The starting design is a 70-residue minibinder, two helices joined by a loop rich in serine and aspartate, modelled against an acid phosphatase from Bifurcata.

Target: MHLWHGFNSRGFAFFILFLGLLLPSITGRELKYVVLVYRHGDRNPLSTFPTNVVNEDVWPQGYGQLTTRGMQQQYLLGQLIKDRYKDFLSDEYKRKEIYVRSTDYDRTIMSAQANLAGLFPPKGNQIWNKEIAWQPIPVHTVPRSEERLLHYPVHAPCPKFGQLLKETFGSETVQEKLKSQMPFLGKLAANLGYDMKALLDFKSHKLWNAYDALLVQKKHKQPLPAWATDEVMANLKDLLAFSLNAMFGIHKREKKSRLQGGLLVKDILNKMTEATESTDGRKMLMYSAHDTTIVALQVALNIFNVKLPPYAACLFFELYKEDSGEFTIEMHYRAKRKLPPQALVLPGCEAACPLQKFKELVSPVIPEDWQAECNS

Starting binder: SKEEKAWDKALDKALDLFEEGYNEYYKEAAKSGGSSSSDDDDDDGFYFFFFFFFLFLANLYDEYQKALKQ

Here is the predicted structure of the unmutated complex.
Amino acid sequence: MHLWHGFNSRGFAFFILFLGLLLPSITGRELKYVVLVYRHGDRNPLSTFPTNVVNEDVWPQGYGQLTTRGMQQQYLLGQLIKDRYKDFLSDEYKRKEIYVRSTDYDRTIMSAQANLAGLFPPKGNQIWNKEIAWQPIPVHTVPRSEERLLHYPVHAPCPKFGQLLKETFGSETVQEKLKSQMPFLGKLAANLGYDMKALLDFKSHKLWNAYDALLVQKKHKQPLPAWATDEVMANLKDLLAFSLNAMFGIHKREKKSRLQGGLLVKDILNKMTEATESTDGRKMLMYSAHDTTIVALQVALNIFNVKLPPYAACLFFELYKEDSGEFTIEMHYRAKRKLPPQALVLPGCEAACPLQKFKELVSPVIPEDWQAECNS
Amino acid sequence: SKEEKAWDKALDKALDLFEEGYNEYYKEAAKSGGSSSSDDDDDDGFYFFFFFFFLFLANLYDEYQKALKQ
């Protein structure tokens, strides 16, 4: 008995393809909201010092101004953001999807503008001038005197923070660091062209101005004094990173963060909570700010690695709705231009941290009444 | 030891000078109607921050040298 049936490989291949089509994405999570916090791009030095070998006339637009390198860094960051969120943001600018706030500084405002040029070059009906691959997008500010959210340390009276800093500077950790640094500081003062009394003038910023000037000169391939060796620069960098960690952390981190970076943590969590309930189409909030903004925020979240944020460094806060209906936050940090953003994990949580658990873990750094706490 | 006593003396004074300087700085800001003084035209948050730490550090150095001479 010969049973010749027309079973063919097409039927079997079709069955395999059908099974393949039944394996869609196993991650049905939906991105709901994004908050970005970034440092401005490369800038000219903020000032100089008496023995410096470079004067102001080498710096286009003068001290403190955003450089063309800084503009490029921000443009490239904008392109990174566009690529990262290409399936989330509309391909063209939509005013309801995005809000951009900067501190009231030329360099941070211009950084936001350059970033947005990379993120939303005009397309189609948004091309308003064929010779200009750019469109105006609002960058919002508040006056410097009113800035309480994006510039740290907060520039308003806070006697409690001063008391906590005094306690920090008297701590054993800080004492040990300072004992090791005393010989270096004596030599540095002489090399800068100051005596220690000039450095003690509380209205002068001579040591920071010197470091900042030397660092920016090095990055722009300007001459350095012979004493500004790689070893001297590395020790200054280490001391400055330590001082940031002392300012916001080391001692009573949670109490100090309630008066500083906790303000921004509170704002971000409020925005994330609103986004879980909102149907208004808003997808992204961008904060153009400073290195101390990033450090204060990272210390408040207990994720600071004691490294100075480079120019155009960016923190990413991403709200997801999981298949279960649960909301989670992911955090990412992009410090190096050549690397993708790296995941940061809130201590005591997983990388996709449940929103309620995130709130509970950071609750010790969330101020209830900042003004009252500053005066307690 | 002599060095430990000099250090402790210098530290106590430097901490008091820091707190005094910190409060005086913000007292001047309050006189401007809650805005910063002209010294607040600093272009970077590092400016504010490093001022207080290095003020403390410079005072500590100076007081330590003085205490070693006594």
């Amino acid at each position: 008995m010969h049973l010749w049936h027309g079973f063919n490989s097409r039927g079997f291949a079709f069955f395999i393809l059908f099974l393949g089509l039944l394996l869609p994405s196993i991650t049905g999570r939906e991105l709901k909201y994004v908050v970005l916090v970034y440092r401005h791009g490369d800038r000219n030095p903020l000032s100089t010092f008496p023995t410096n070998v470079v004067n102001e006339d080498v710096w286009p637009q003068g001290y403190g101004q955003l450089t063309t390198r800084g503009m490029q860094q921000q443009y490239l960051l904008g392109q990174l953001i566009k690529d990262r969120y290409k399936d989330f943001l509309s391909d063209e600018y939509k005013r309801k999807e995005i809000y951009v706030r900067s501190t009231d500084y030329d360099r941070t405002i211009m950084s936001a503008q350059a970033n947005l040029a990379g993120l939303f070059p005009p397309k189609g009906n948004q091309i308003w001038n064929k010779e200009i691959a750019w469109q105006p997008i609002p960058v919002h500010t508040v006056p410097r005197s009113e800035e309480r959210l994006l510039h740290y340390p907060v520039h308003a009276p806070c006697p409690k923070f001063g008391q906590l800093l005094k306690e920090t500077f008297g701590s054993e950790t800080v004492q040990e660091k300072l004992k090791s640094q005393m010989p270096f500081l004596g030599k540095l003062a002489a090399n800068l062209g100051y005596d220690m009394k000039a450095l003690l003038d509380f209205k002068s910023h001579k040591l920071w101005n010197a470091y900042d000037a030397l660092l920016v000169q090095k990055k722009h391939k300007q001459p350095l004094p012979a004493w500004a060796t790689d070893e001297v620069m590395a020790n200054l960098k280490d001391l400055l990173a330590f001082s940031l960690n002392a300012m916001f952390g080391i001692h009573k981190r949670e109490k100090k963060s309630r008066l500083q970076g906790g303000l921004l943590v509170k704002d971000i969590l409020n925005k994330m909570t609103e986004a879980t309930e909102s149907t208004d189409g808003r997808k992204m909030l961008m904060y153009s700010a400073h290195d101390t903004t990033i450090v204060a925020l990272q210390v408040a979240l207990n994720i600071f690695n004691v490294k100075l944020p480079p120019y155009a460094a960016c923190l990413f806060f991403e709200l997801y709705k999981e298949d279960s209906g649960e909301f989670t936050i992911e955090m990412h940090y992009r410090a190096k231009r050549k690397l993708p953003p790296q995941a940061l994990v809130l201590p005591g949580c997983e990388a996709a941290c449940p929103l309620q658990k995130f709130k509970e873990l950071v609750s010790p750094v969330i101020p209830e009444d900042w003004q009252a706490e500053c005066n307690s | 030891s002599k060095e430990e006593k000099a250090w402790d003396k210098a530290l106590d004074k430097a901490l008091d000078l820091f707190e005094e300087g910190y409060n005086e700085y913000y007292k001047e800001a309050a006189k401007s109607g809650g805005s910063s003084s002209s010294d607040d035209d600093d272009d970077d948050g590092f400016y504010f921050f490093f001022f207080f730490f290095f003020l403390f550090l410079a005072n500590l150095y100076d007081e330590y040298q003085k205490a070693l001479k006594q």

Residues numbered above 70 are the target's, and lower numbers are the binder's unless marked otherwise. Helix 1 runs from W7, beside Q175 and L178, to Y22 and Y26, which hydrogen-bond to the backbone of C158 and V154. Midway, D16 and E19 form salt bridges with K166. Helix 2 lays a run of phenylalanines on a largely hydrophobic surface that includes F169, L178, F202 and W208. All structures and binding effects here are computed, not measured. Each trial is compared with the reference, the best design so far.

## Trial 1: G45->P/L57->F

G45->P/L57->F is predicted to boost binding. At the start of helix 2, proline gives up glycine's backbone hydrogen bond to H151 but sets its ring against Y105, H151, H290 and T292. F57 keeps leucine's contacts with L178 and L185 and also reaches Q181 and M182. Both plausibly fill space better, though their contributions cannot be separated. Both enter the reference.

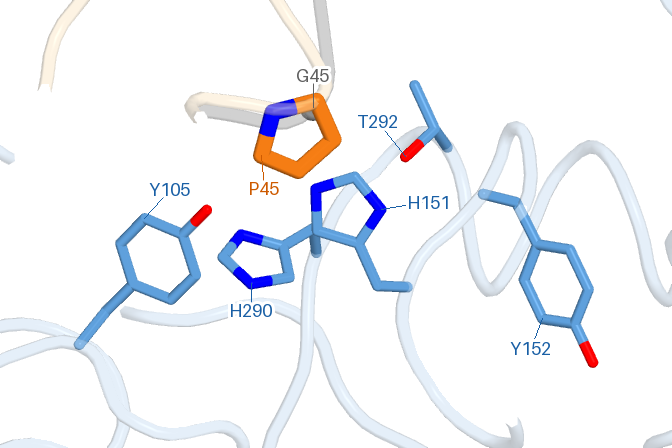
G45->P near target Y105, H151, H290 and T292, with the old residue gray, the new one orange and the target's blue. The close-ups each come from a single predicted structure, whose polar contacts are dashed; the discussion ignores those that don't recur across predictions.

## Trial 2: D41->E/F48->H

With D41->E/F48->H, predicted binding is about the same. D41 has no steady partner, and the longer glutamate only grazes target L46 and S47. H48 loses phenylalanine's contact with H151 but stays against P153 and H155, suggesting that a more polar ring can serve here. The reference stands.

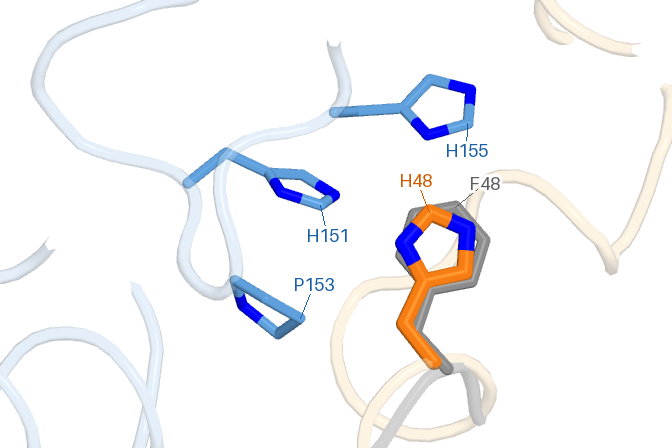
F48->H beside target H151, P153 and H155.

## Trial 3: Y22->G/F54->Y

Y22->G/F54->Y is predicted to destabilize the complex severely and is dropped. In the reference, Y22 hydrogen-bonds to the C158 backbone and lies against F161 and G162, while F54 meets L207 and L239. The variant cannot be placed reliably, so its contacts are unknown. Glycine removes a whole side chain and favors helices poorly, and tyrosine brings a hydroxyl to a greasy patch; either could be costly.

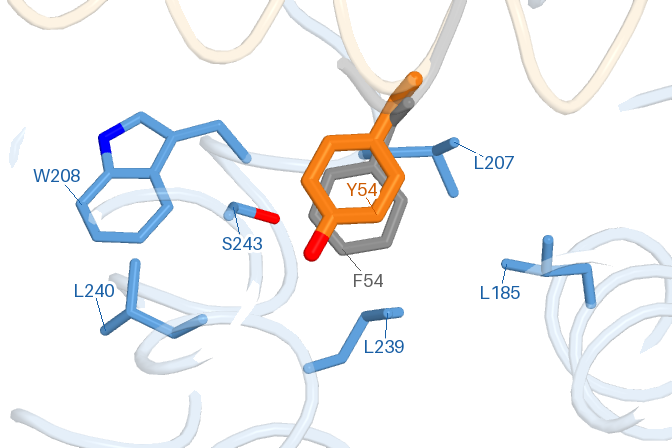
F54->Y with target L207, W208 and L239.

## Trial 4: Y47->M/F49->H

Y47->M/F49->H leaves the modelled interaction essentially unchanged and is not kept. Y47 rests on W208, whereas methionine finds no lasting partner. H49 touches P153 in place of phenylalanine's L240, S243, L244 and M247, and Y25 picks up H155. The contacts do not explain why so much lost packing costs so little.

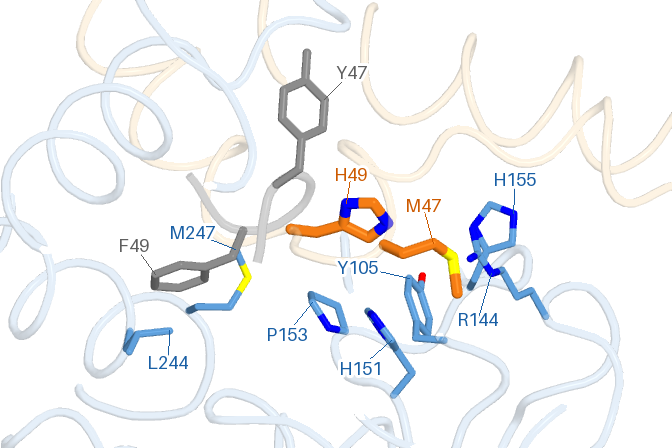
F49->H and Y47->M with target P153, H155, L244 and M247.

## Trial 5: F48->M/F56->W

F48->M/F56->W is expected to hurt binding, so the reference stays. M48 holds H151 and H155 but loses P153. W56 adds V174 to the existing contacts with F169 and L178, yet nearby F53 loses L178 and F242, and W7 no longer rests on Q175. The larger indole may crowd its neighbours, although the missing ring at 48 could also matter.

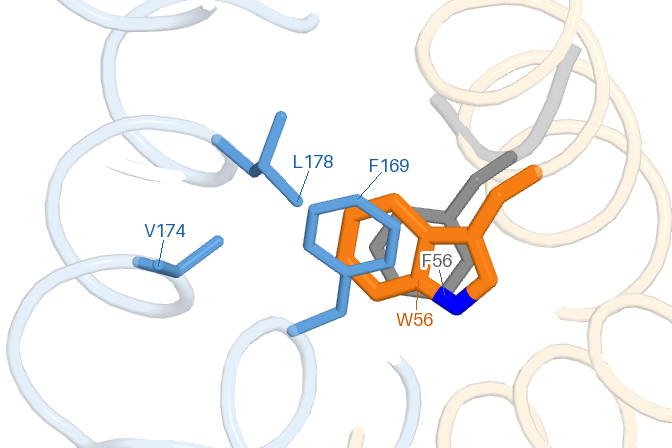
F56->W among target F169, V174 and L178.

## Trial 6: E19->I/D43->Q

Little changes in predicted binding with E19->I/D43->Q, and neither is retained. Isoleucine cannot form the salt bridge with K166, but it still lies against that lysine and adds G162, which may compensate. In the loop, Q43 keeps the backbone hydrogen bond to Y105 and loses the one to H151.

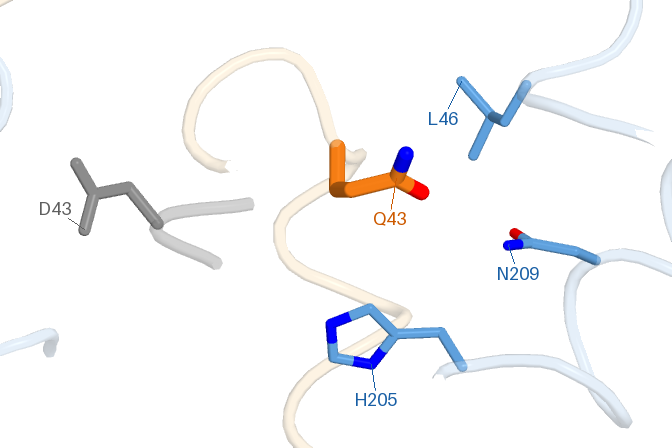
D43->Q near target L46, H205 and N209, with the old binder overlaid on the new pose.

## Trial 7: F49->L/F53->N

The modelled interaction gets much weaker with F49->L/F53->N, which is discarded. L49 retains L244 and M247 but loses L240 and S243. N53 retains F169 and S243 but loses L178 and F242, and F48 comes away from H151 and H155. Since position 49 accepts histidine in trial 4, the likelier cause is the small, polar asparagine in a hydrophobic site.

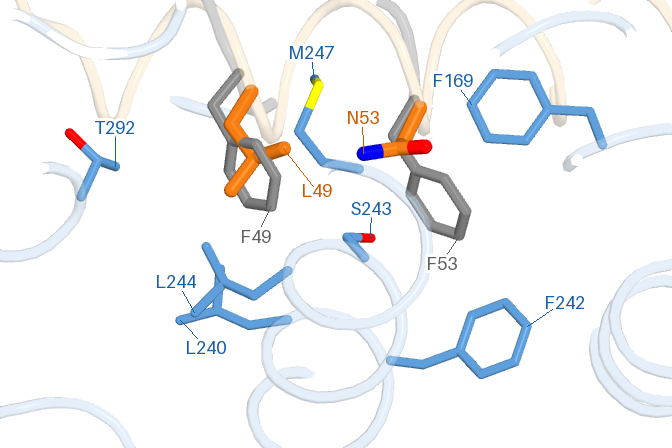
F49->L and F53->N with target F169, F242, S243, L244 and M247.

## Trial 8: D42->K/A58->S

D42->K/A58->S is predicted to stabilize the complex. A58 only brushes L200 and its surroundings, whereas serine settles against L200. Neither aspartate nor lysine at 42 holds a steady target contact, though lysine might ease repulsion within the acidic loop. Elsewhere, Y22 gains packing with C158 and F49 with P153, while F53 loses F242 and F54 loses L239. These mixed shifts offer no clear explanation. Both replacements join the reference.

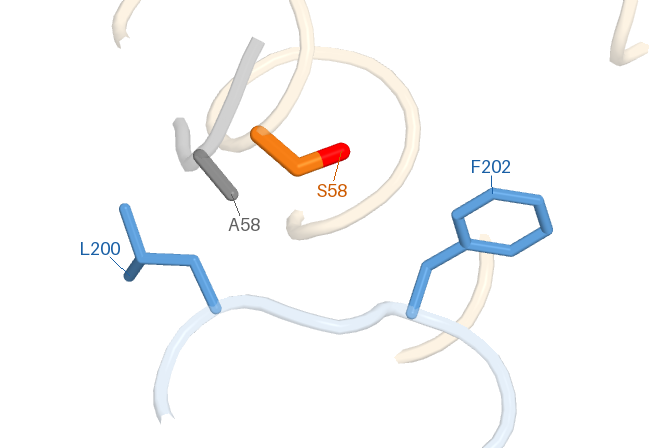
A58->S beside target L200 and F202, with the old binder overlaid on the new pose.

## Trial 9: P45->A/F48->V

P45->A/F48->V is predicted to diminish binding and is not adopted. Alanine keeps H151 and touches T292, but lacks proline's contacts with Y105 and H290. Valine reaches only P153, where phenylalanine also covers H151 and H155. The loop's polar contacts rearrange as well. Shrinking two neighbouring side chains probably leaves this patch underfilled.

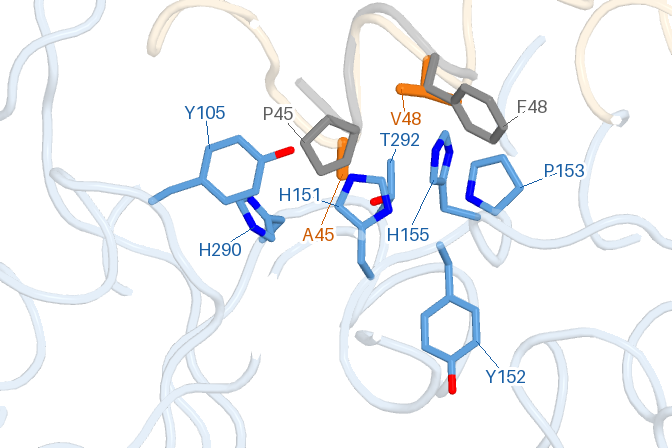
P45->A and F48->V with target Y105, H151, P153, H155 and H290.

## Trial 10: D40->E/Y47->Q

D40->E/Y47->Q is expected neither to help nor to hurt appreciably. E40 trades the salt bridge with R144 for a backbone hydrogen bond and escapes the like charge of D106, changes that may cancel. Glutamine reproduces much of what Y47 does in this reference, touching target L46 and H205 and hydrogen-bonding to N209. The reference is unchanged.

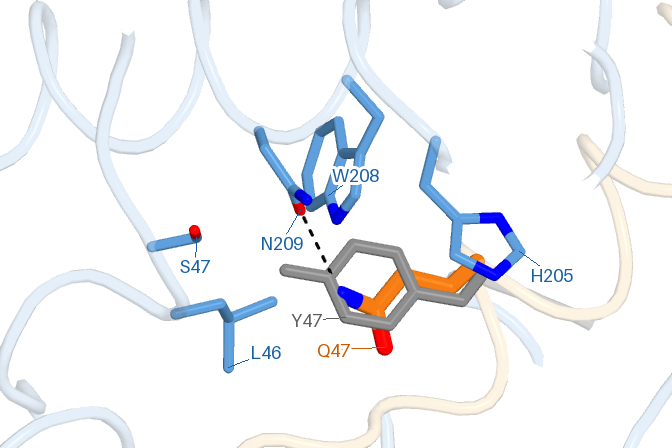
Y47->Q beside target L46, H205, W208 and N209.

## Trial 11: P45->G/S58->A

With P45->G/S58->A, which restores two starting residues, the modelled interaction gets weaker. Glycine recovers its backbone hydrogen bond to H151 but gives up the ring's packing against Y105, H151 and H290. Alanine at 58 still contacts L200, as serine does. That points toward the lost proline, consistent with trials 1 and 9, without isolating it. P45 and S58 stay.

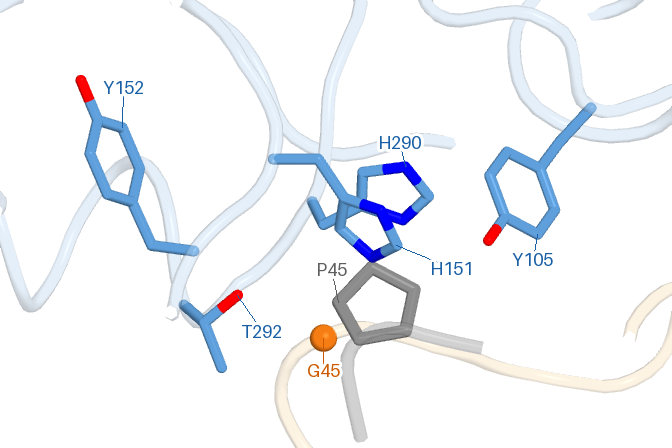
P45->G near target Y105, H151, H290 and T292.

## Trial 12: F46->A/Y47->Q

Predicted binding holds roughly level with F46->A/Y47->Q. Alanine loses target L46 but still touches W208. Q47 also loses target L46, while keeping H205 and the hydrogen bond to N209. Neither aromatic ring seems essential, though shifting loop contacts could mask a cost. The pair is not carried forward.

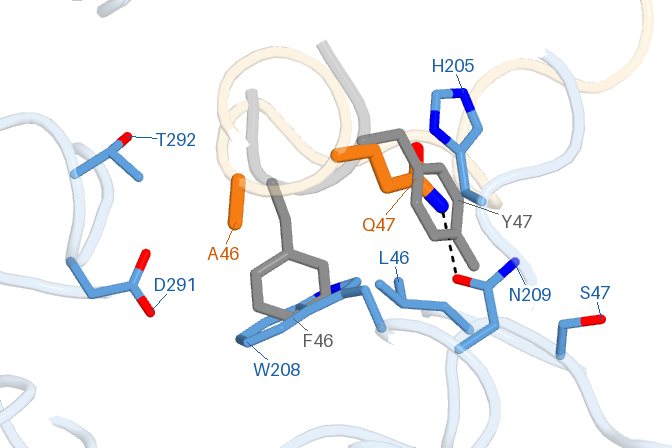
F46->A and Y47->Q with target L46, H205, W208 and N209.

## Trial 13: W7->Q/E19->W

W7->Q/E19->W is expected to hurt binding badly and is set aside. W7 hydrogen-bonds to Q175 and lies across L178 and K179, whereas glutamine scarcely reaches K179. W19 leaves K166 for P159, G162 and Q163. Trial 6 suggests that the salt bridge at 19 is dispensable, so the cost more likely comes from losing the indole at 7, forcing one in at 19, or both.

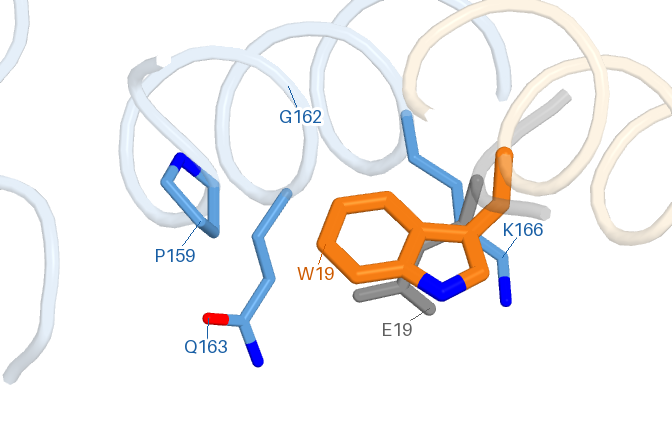
E19->W with target P159, G162, Q163 and K166.

## Trial 14: E19->T/F54->Y

E19->T/F54->Y is predicted to destabilize the complex, leaving the reference in place. The short threonine loses the salt bridge and only skims K166. F54 in this reference nestles among L200, F202, L207 and W208, and tyrosine retains only L207. Its hydroxyl appears poorly suited to that nonpolar pocket, although the loss at K166 may contribute.

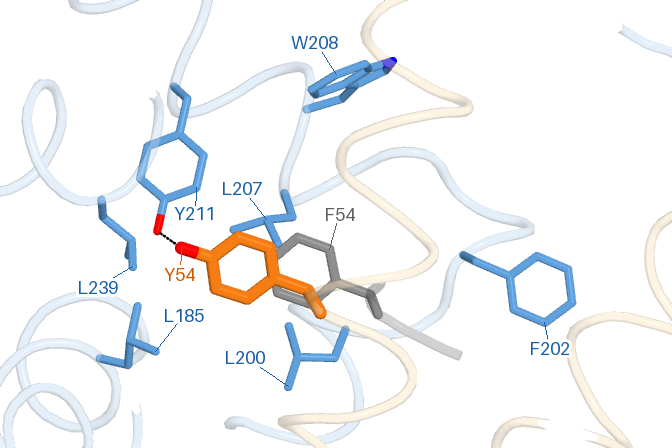
F54->Y among target L185, L200, F202, L207 and W208.

## Trial 15: Y26->I/F54->Y

Y26->I/F54->Y is predicted to diminish binding sharply and is not kept. I26 touches only P157, losing tyrosine's hydrogen bond to the V154 backbone and its packing with H155 and A156. Y54 again retains only L207. Because trial 14 shares that replacement and suffers less, the comparison suggests that Y26->I costs more than E19->T.

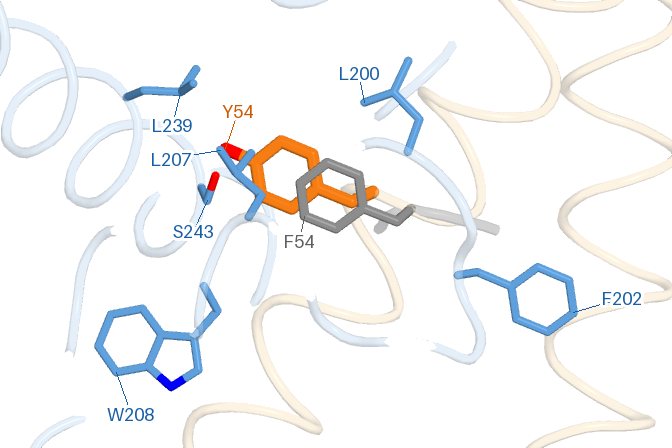
F54->Y with target L200, F202, L207, W208 and S243.

## The resulting design

The best design is the trial 8 reference, carrying D42->K/G45->P/L57->F/A58->S. It is predicted to bind far better than the start, and its interface is modelled with confidence.

Final binder: SKEEKAWDKALDKALDLFEEGYNEYYKEAAKSGGSSSSDDDKDDPFYFFFFFFFLFFSNLYDEYQKALKQ

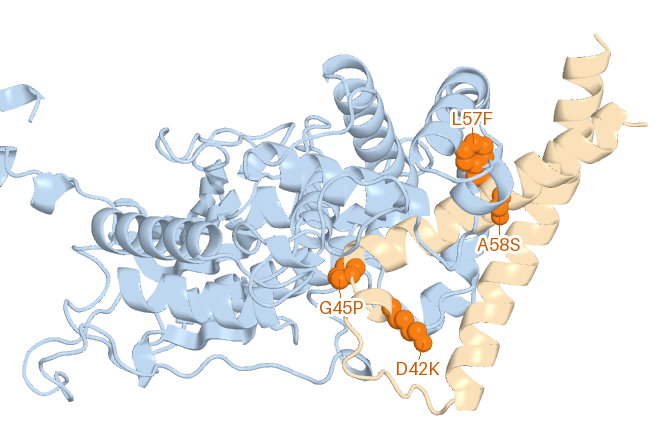
The whole final complex, with the target pale blue, the binder pale orange and the side chains that differ from the start as orange spheres.

## What the target favors

The predictions favor a hydrophobic face on helix 2, with phenylalanines at 53 and 56 against F169 and L178, at 54 in the pocket around L207, and at 57 against M182 and L185. Near H151 they favor proline at 45 and a flat ring at 48. On helix 1 they favor tryptophan at 7 and tyrosines at 22 and 26, each combining packing with a hydrogen bond. K42 and S58 are favored together, for unclear reasons. Every replacement comes paired, so these individual preferences remain inferences.

Positions 46, 47 and 49 and several loop aspartates appear more forgiving, and 19 accepts isoleucine, which still lies against K166. The predictions argue against stripping the aromatic anchors from helix 1, removing the rings at 45 and 48, putting a small polar residue at 53, adding a hydroxyl at 54 or enlarging 56.